Researcher: A lysine in one of the target's loops meets aromatic, polar and acidic side chains of our nanobody. The target is a LytR/AlgR family response regulator transcription factor from Coprobacillaceae, possibly just one domain.

Target: MLLKDIFYMERKLRTTFIVTPTHTYSTSEKLEDLLKRLGETFAMPHRSYIINLKMVQEITKDSALLVDGTSIPISRSYYKTLKDQINNLIP

Starting nanobody: EVQLVESGGGVVQPGGSLRLSCAASGFTYRIGFMYWYRQAAGIERELIASISARRSADYVDSVKGRFTISRDNSENTMYLQMNSLRAEDTGLYYCAALVHRRGSIHPKLYWGQGTLVTVSS

Computed backbone of the complex, before any changes:
């Protein structure tokens, strides 16, 4: 599994789904544990999601639209952290 | 508004080389990630290379070692050096850029019109 190929991850109950262009993988690992092992281009816009910032088509105040057409919600409590992380990627 | 213009496409023999350029205009914006995509006939557009604003590059396996992405942030220009070209590299090559308004987290992806690369004997 190649990290650069991942669009997003979604937590549903006790399972984390890892969505790529060709396949969806699953793991029991929690998103916060996964995020610690992911690179700086991965961020949590919502308690149930990790997105790959390299795969973003557009970010608005409410959602992140990915290049595959998937729309990921941005919760209010994650908005500031997401903003700070995006700003860190652009010197 | 931001515009992306590709150039450098053409016809080349197998084993040959081409250098693509992508010039971005827009002084009120910051340009984050930049990308090269390609689209062969009948196939969905695929990401082949990306480069961060800090010039950290990533490639898909099929081009790794043959293609080199680079960027000149002072000129808002990105390049793709393509060496050891193969027939399967034939396609329409698009540049893309994730563009950020100054002081905003609301980036948007912009696309060029594409430049054609044909590898044939």
């Amino acid at each position: 599994m190649l990290l650069k190929d991942i669009f997003y991850m979604e937590r549903k109950l006790r399972t984390t789904f890892i969505v790529t262009p060709t396949h969806t993988y699953s793991t029991s690992e929690k998103l916060e544990d996964l995020l610690k092992r992911l690179g700086e281009t991965f961020a949590m816009p919502h308690r149930s999601y990790i997105i790959n910032l390299k795969m973003v088509q557009e970010i608005t105040k409410d959602s992140a639209l990915l290049v595959d057409g998937t729309s990921i919600p941005i919760s209010r409590s994650y908005y500031k952290t997401l903003k700070d992380q995006i700003n860190n990627l652009i010197p | 508004e931001v515009q992306l213009v590709e150039s450098g496409g053409g016809v080349v023999q197998p084993g040959g080389s081409l250098r693509l350029s992508c010039a971005a205009s827009g002084f009120t914006y910051r340009i984050g990630f930049m990308y090269w995509y390609r689209q062969a006939a009948g196939i969905e557009r695929e990401l082949i290379a990306s480069i961060s604003a800090r010039r950290s590059a990533d490639y898909v396996d099929s081009v790794k070692g043959r293609f080199t992405i680079s960027r000149d942030n002072s000129e808002n220009t990105m390049y793709l050096q393509m060496n050891s070209l193969r027939a399967e590299d034939t396609g329409l090559y698009y540049c893309a850029a994730l563009v950020h308004r100054r002081g905003s987290i609301h980036p948007k992806l912009y696309w060029g019109q594409g430049t054609l690369v044909t590898v044939s004997s």

Modeller: That is Lys54, numbering each chain sequentially, without antibody conventions. The nanobody's CDR1 and CDR2 loops meet it, while CDR3 follows a target strand and reaches a helix. All structures and binding effects here come from computation rather than measurement.

Researcher: What does changing the nanobody's isoleucine 105 to arginine do?

Modeller: It is predicted to diminish binding greatly. In CDR3, Ile105 rests against Tyr79 and Lys83 of the target helix, whereas the mutant has no reliable placement. A positive charge probably suits that surface poorly.

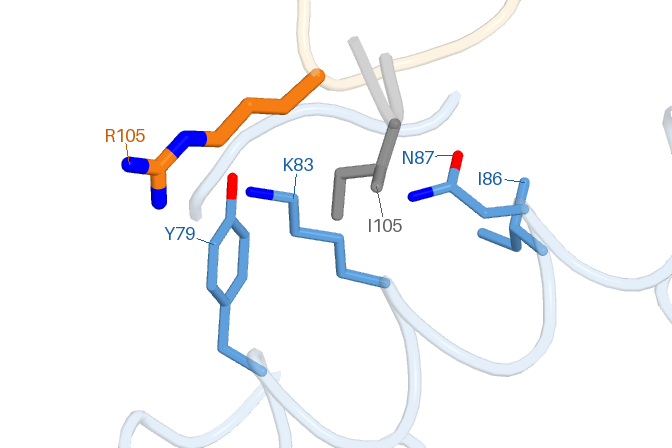
Isoleucine 105 to arginine, overlaid on the parent's pose, with the old side chain gray, the new orange, and target residues including Tyr79 and Lys83 blue. Throughout, dashed lines are the polar contacts of just the one model drawn; a bond that most other predictions lack is treated as absent in the text.

Researcher: And threonine 28 to glycine, in CDR1?

Modeller: This is predicted to boost binding, so the mutant becomes the parent for subsequent changes. Neither residue consistently touches the target, though the nanobody's His106 gains contact with target Ile59. Glycine may let the loop settle differently, but the contacts offer no direct explanation.

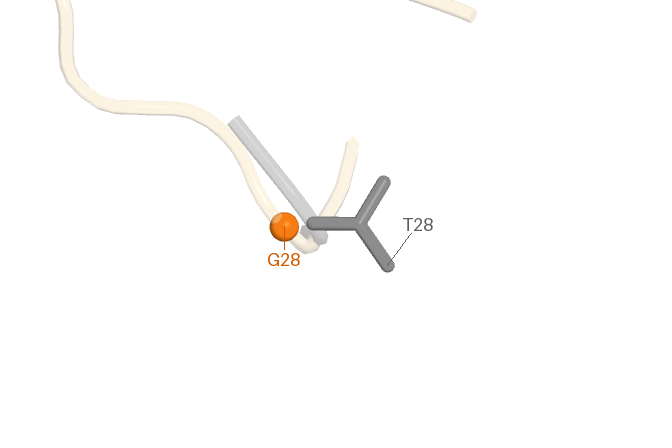
Threonine 28 to glycine, with no target residue close enough to draw.

Researcher: What about histidine 106 to arginine, in CDR3?

Modeller: Binding is predicted to diminish sharply. His106 lies against the target's Ile59, Thr60 and Lys61 and hydrogen-bonds to its Tyr79. No convincing complex emerges with arginine, which may be hard to accommodate in this parent's loop.

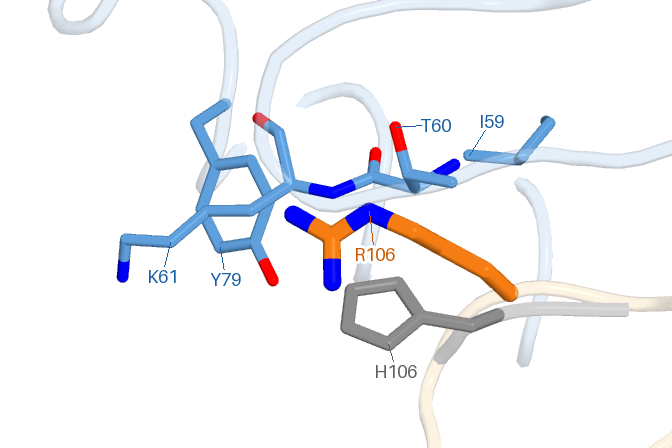
Histidine 106 to arginine on the parent's pose, with target Ile59, Thr60, Lys61 and Tyr79.

Researcher: Leucine 98 to lysine?

Modeller: That is predicted to diminish binding severely, leaving the nanobody's position uncertain. Leu98, early in CDR3, sits against target Val56, and lysine would probably bring charge into a hydrophobic contact.

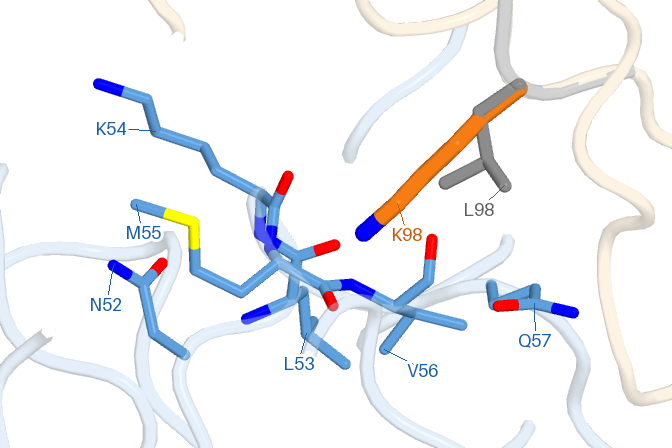
Leucine 98 to lysine on the parent's pose, near target Lys54 and Val56.

Researcher: How does isoleucine 105 to aspartate fare?

Modeller: It is predicted to diminish binding greatly. Although target Lys83 offers an opposite charge, no dependable arrangement replaces isoleucine's packing on the helix. With both charges disfavored, nonpolar contact seems to be what matters.

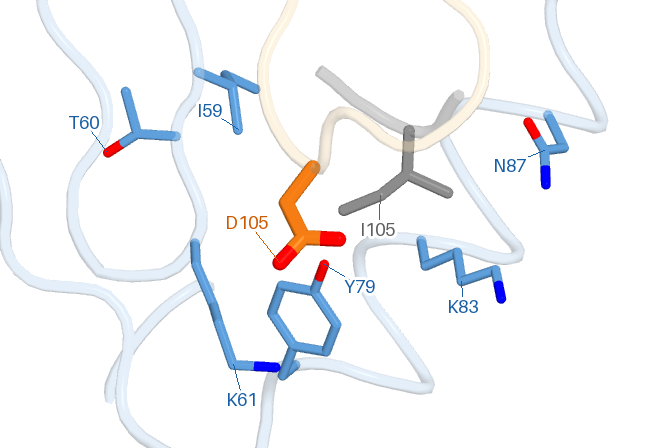
Isoleucine 105 to aspartate on the parent's pose, near target Tyr79 and Lys83.

Researcher: And histidine 106 to phenylalanine?

Modeller: Phenylalanine is predicted to diminish binding. It keeps target Ile59 but trades the target's Thr60 and Lys61 for Leu82, Lys83 and Ile86, and cannot make histidine's hydrogen bond. The nanobody's Ile105 also loses target Tyr79, and its Pro107 stops packing against target Ile59, suggesting that the ring finds room at its neighbors' expense.

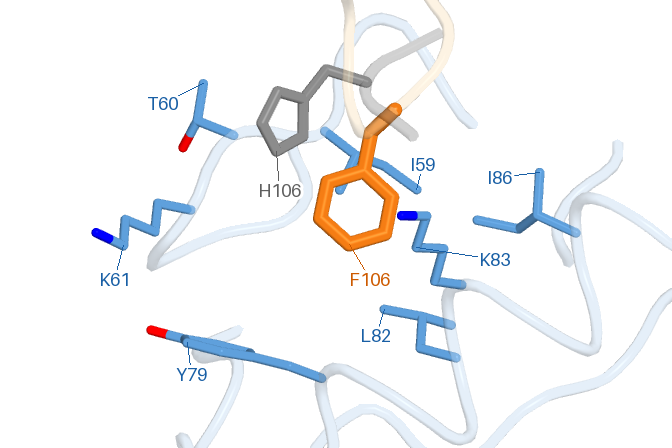
Histidine 106 to phenylalanine, with target Ile59, Tyr79, Leu82, Lys83 and Ile86.

Researcher: In CDR2, what about tyrosine 59 to aspartate?

Modeller: Binding is predicted to diminish steeply, with no trustworthy placement. Tyr59 hydrogen-bonds to target Lys4 through its backbone, which aspartate could also do, so that contact leaves the loss unexplained.

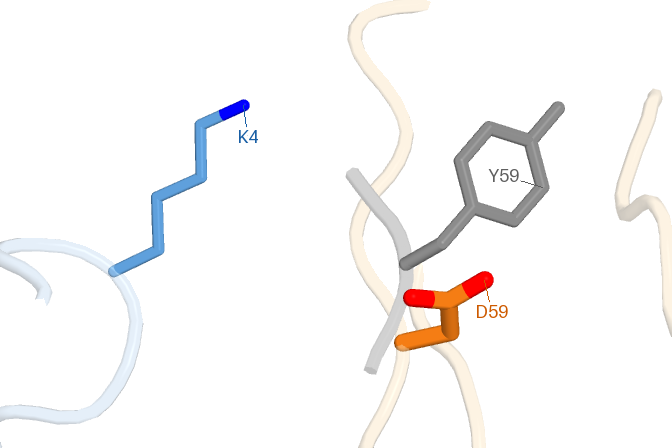
Tyrosine 59 to aspartate, with target Lys4.

Researcher: Proline 107 to alanine, in CDR3?

Modeller: Alanine is predicted to boost binding, and joins Gly28 in the new parent. Like proline, it nestles against target Ile59 and shares a backbone hydrogen bond with it. Elsewhere, the nanobody's Arg30 gains a hydrogen bond to target Asn87, its Gly103 backbone bonds to target Lys83, and its Ile105 reaches target Ile59. Packing is lost between the nanobody's Phe33, Tyr35 and His106 and the target's Leu89, Lys54 and Ile59, respectively. Removing proline's rigid ring may let the loop sit better against the helix.

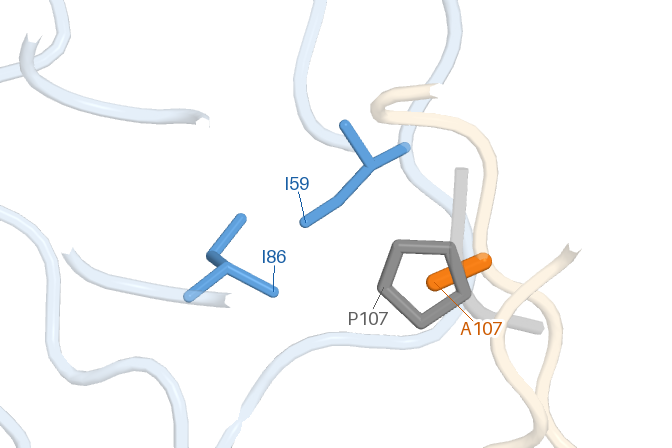
Proline 107 to alanine, with target Ile59 and Ile86.

Researcher: Next door, lysine 108 to arginine?

Modeller: Predicted binding is essentially unchanged, so lysine stays. Both positive side chains only graze Gln57 and Glu58 on the target strand. The nanobody's Tyr35 and His100 add packing against target Lys54 and Ile86, respectively, without evident benefit.

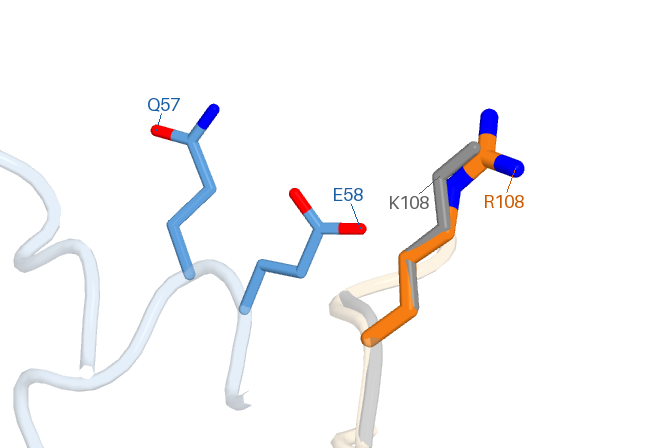
Lysine 108 to arginine, with target Gln57 and Glu58.

Researcher: What does histidine 106 to arginine do in this parent?

Modeller: Here it is predicted to leave binding about the same, and is not kept. His106 now rests only against target Thr60, while arginine skims the target from Ile59 to Lys61. The two parents differ only at 107, so alanine apparently makes the neighboring position more forgiving.

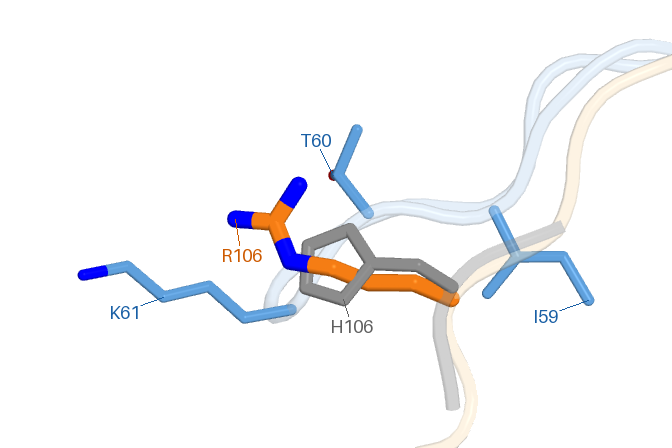
Histidine 106 to arginine, with target Ile59, Thr60 and Lys61.

Researcher: Isoleucine 105 to valine?

Modeller: Binding is predicted to hold steady, and the parent stands. Valine keeps the target's Ile59, Tyr79, Leu82 and Lys83 and adds Ile86, though the nanobody's Gly103 loses its hydrogen bond. A smaller branched hydrophobic residue seems able to do the same job.

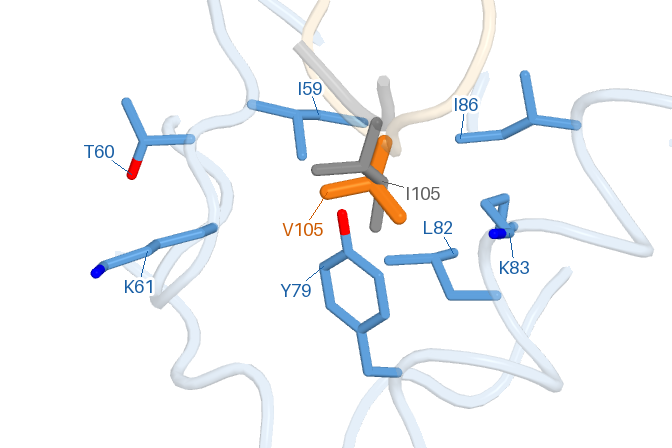
Isoleucine 105 to valine, with target Ile59, Tyr79, Leu82, Lys83 and Ile86.

Researcher: And arginine 30 to asparagine, in CDR1?

Modeller: No appreciable shift in binding is predicted, so arginine remains. Asparagine still touches target Ile90 but gives up hydrogen bonds to that residue's backbone and to target Asn87. Those bonds may matter little, or new packing by the nanobody's Phe33 and His100 may compensate.

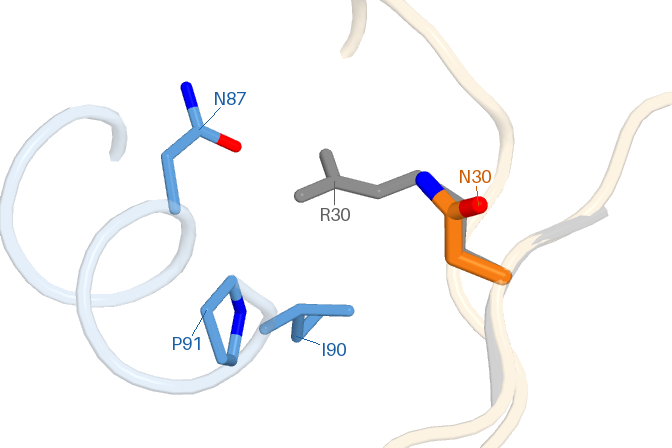
Arginine 30 to asparagine, with target Asn87, Ile90 and Pro91.

Researcher: Histidine 106 to aspartate?

Modeller: The predicted effect on binding is neutral, and the change is set aside. Histidine's packing against target Thr60 gives way to glancing contact there and on either side. This parent tolerates either charge at 106, probably because the side chain is little engaged.

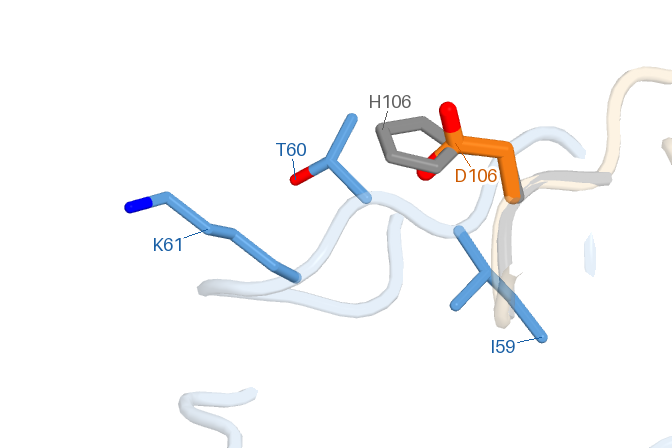
Histidine 106 to aspartate, with target Ile59, Thr60 and Lys61.

Researcher: What about lysine 108 to glutamate?

Modeller: Reversing the charge is predicted to diminish binding drastically, and no credible complex results. Lysine only brushes target Glu58, but glutamate may repel it. Charges can interact without close packing, which would also fit arginine being tolerated.

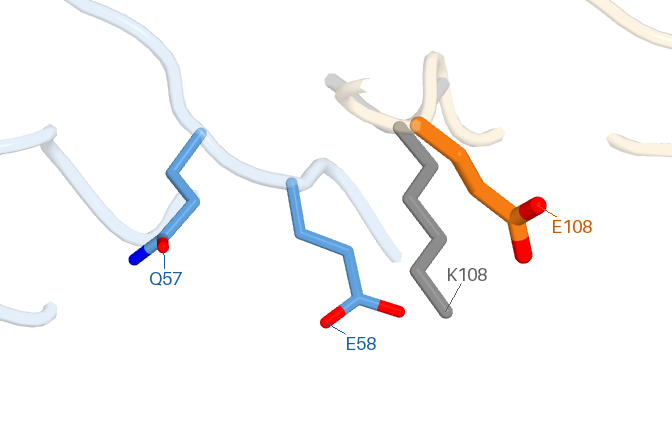
Lysine 108 to glutamate on the parent's pose, near target Gln57 and Glu58.

Researcher: Leucine 98 to tyrosine?

Modeller: Tyrosine is predicted to diminish binding greatly, and the mutant cannot be placed reliably. Its ring and hydroxyl may be too bulky or polar for the space leucine fills beside target Val56.

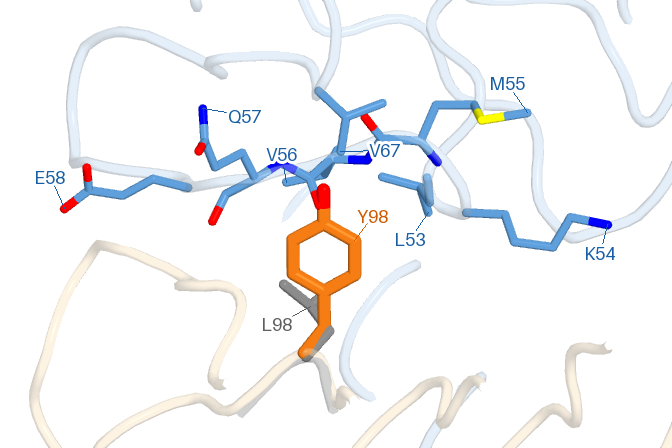
Leucine 98 to tyrosine on the parent's pose, near target Val56, Gln57 and Val67.

Researcher: And leucine 98 to aspartate?

Modeller: Again binding is predicted to diminish sharply, with no clear bound arrangement. Short, charged aspartate is a poor partner for target Val56. Together with lysine and tyrosine, it suggests that this position needs a moderately sized hydrophobic residue.

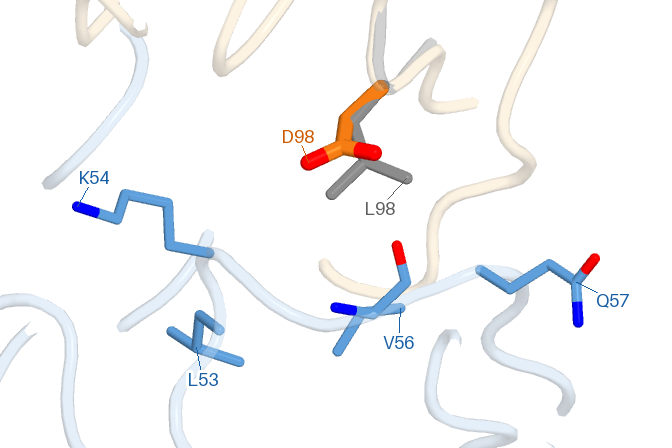
Leucine 98 to aspartate on the parent's pose, near target Lys54 and Val56.

Researcher: Histidine 106 to serine?

Modeller: Predicted binding hardly moves, so histidine stays. Serine loses target Thr60 and just grazes target Ile59, while the nanobody's Tyr35, His100 and Ile105 gain packing. The histidine ring appears dispensable in this parent.

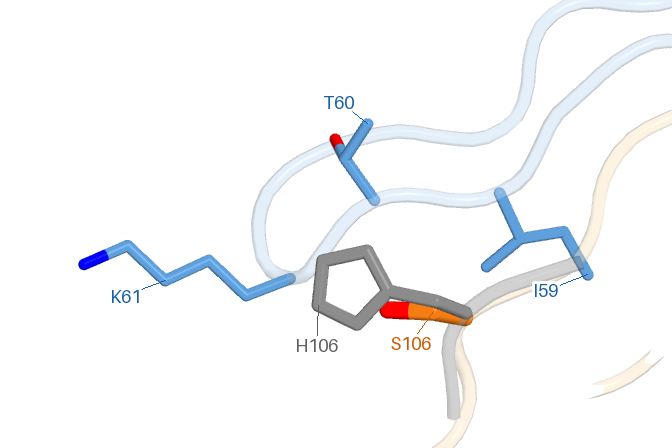
Histidine 106 to serine, with target Ile59, Thr60 and Lys61.

Researcher: How about tyrosine 35 to glutamate, in CDR1?

Modeller: This is predicted to diminish binding severely. Tyr35 hydrogen-bonds to the backbone of target Lys54, whereas glutamate scarcely reaches that lysine despite its opposite charge. The nanobody's Leu98 and Ala107 also lose their packing against target Val56 and Ile59, so tyrosine may help seat CDR3.

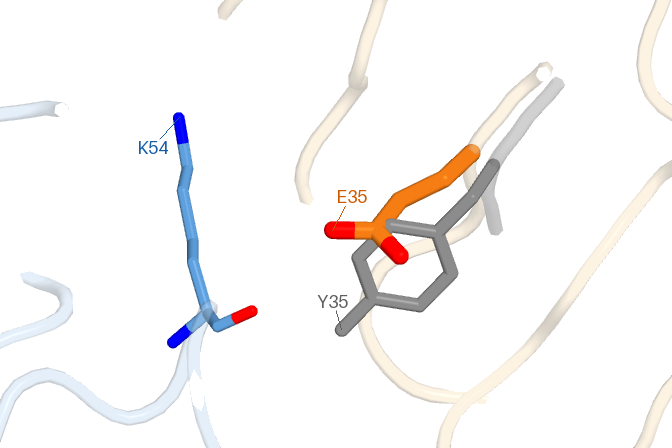
Tyrosine 35 to glutamate, with target Lys54.

Researcher: And phenylalanine 33 to aspartate?

Modeller: Binding is predicted to diminish greatly, leaving no well-defined complex. This CDR1 ring lies against the target's Thr41, Leu53 and Lys54. Attraction to the lysine probably cannot replace that broad nonpolar contact.

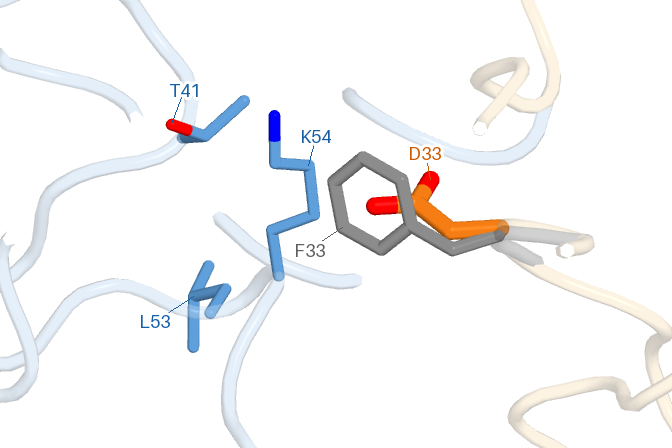
Phenylalanine 33 to aspartate on the parent's pose, near target Thr41, Leu53 and Lys54.

Researcher: Which design comes out best?

Modeller: The one combining threonine 28 to glycine with proline 107 to alanine. Together they are predicted to boost binding greatly over the start, with a confidently modelled interface.

Its sequence: EVQLVESGGGVVQPGGSLRLSCAASGFGYRIGFMYWYRQAAGIERELIASISARRSADYVDSVKGRFTISRDNSENTMYLQMNSLRAEDTGLYYCAALVHRRGSIHAKLYWGQGTLVTVSS

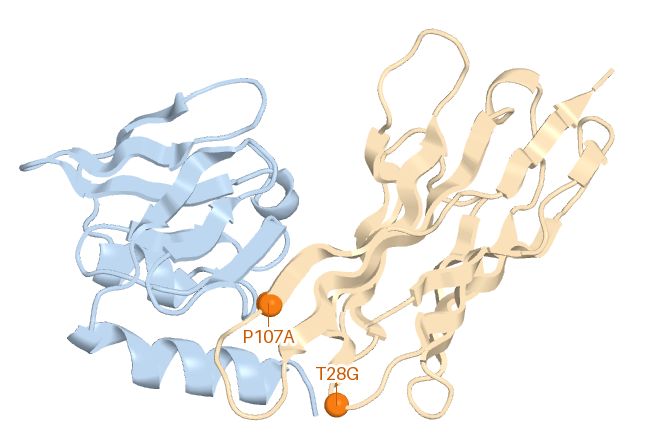
The whole final complex, target pale blue and nanobody pale orange, with the changes at 28 and 107 as orange spheres.

Researcher: So what does this target want from a binder?

Modeller: The predictions favor a CDR3 whose backbone, at 107 and 109, pairs with the target strand at Ile59 and Gln57. They favor hydrophobic support nearby: leucine at 98 against target Val56, and isoleucine or valine at 105 between strand and helix. Around target Lys54, they favor the nanobody's aromatic Phe33 and Tyr35 over acids. Its Asp58 already forms a salt bridge there, though no mutant tests its worth.

On the nanobody, they also prefer glycine at 28 and alanine at 107, perhaps for backbone freedom. With that alanine, 106 accepts varied polar residues. They favor keeping tyrosine at 59 and a positive charge at 108, and avoiding charge at 98 or 105, tyrosine at 98, and acids at 33, 35, 59 or 108.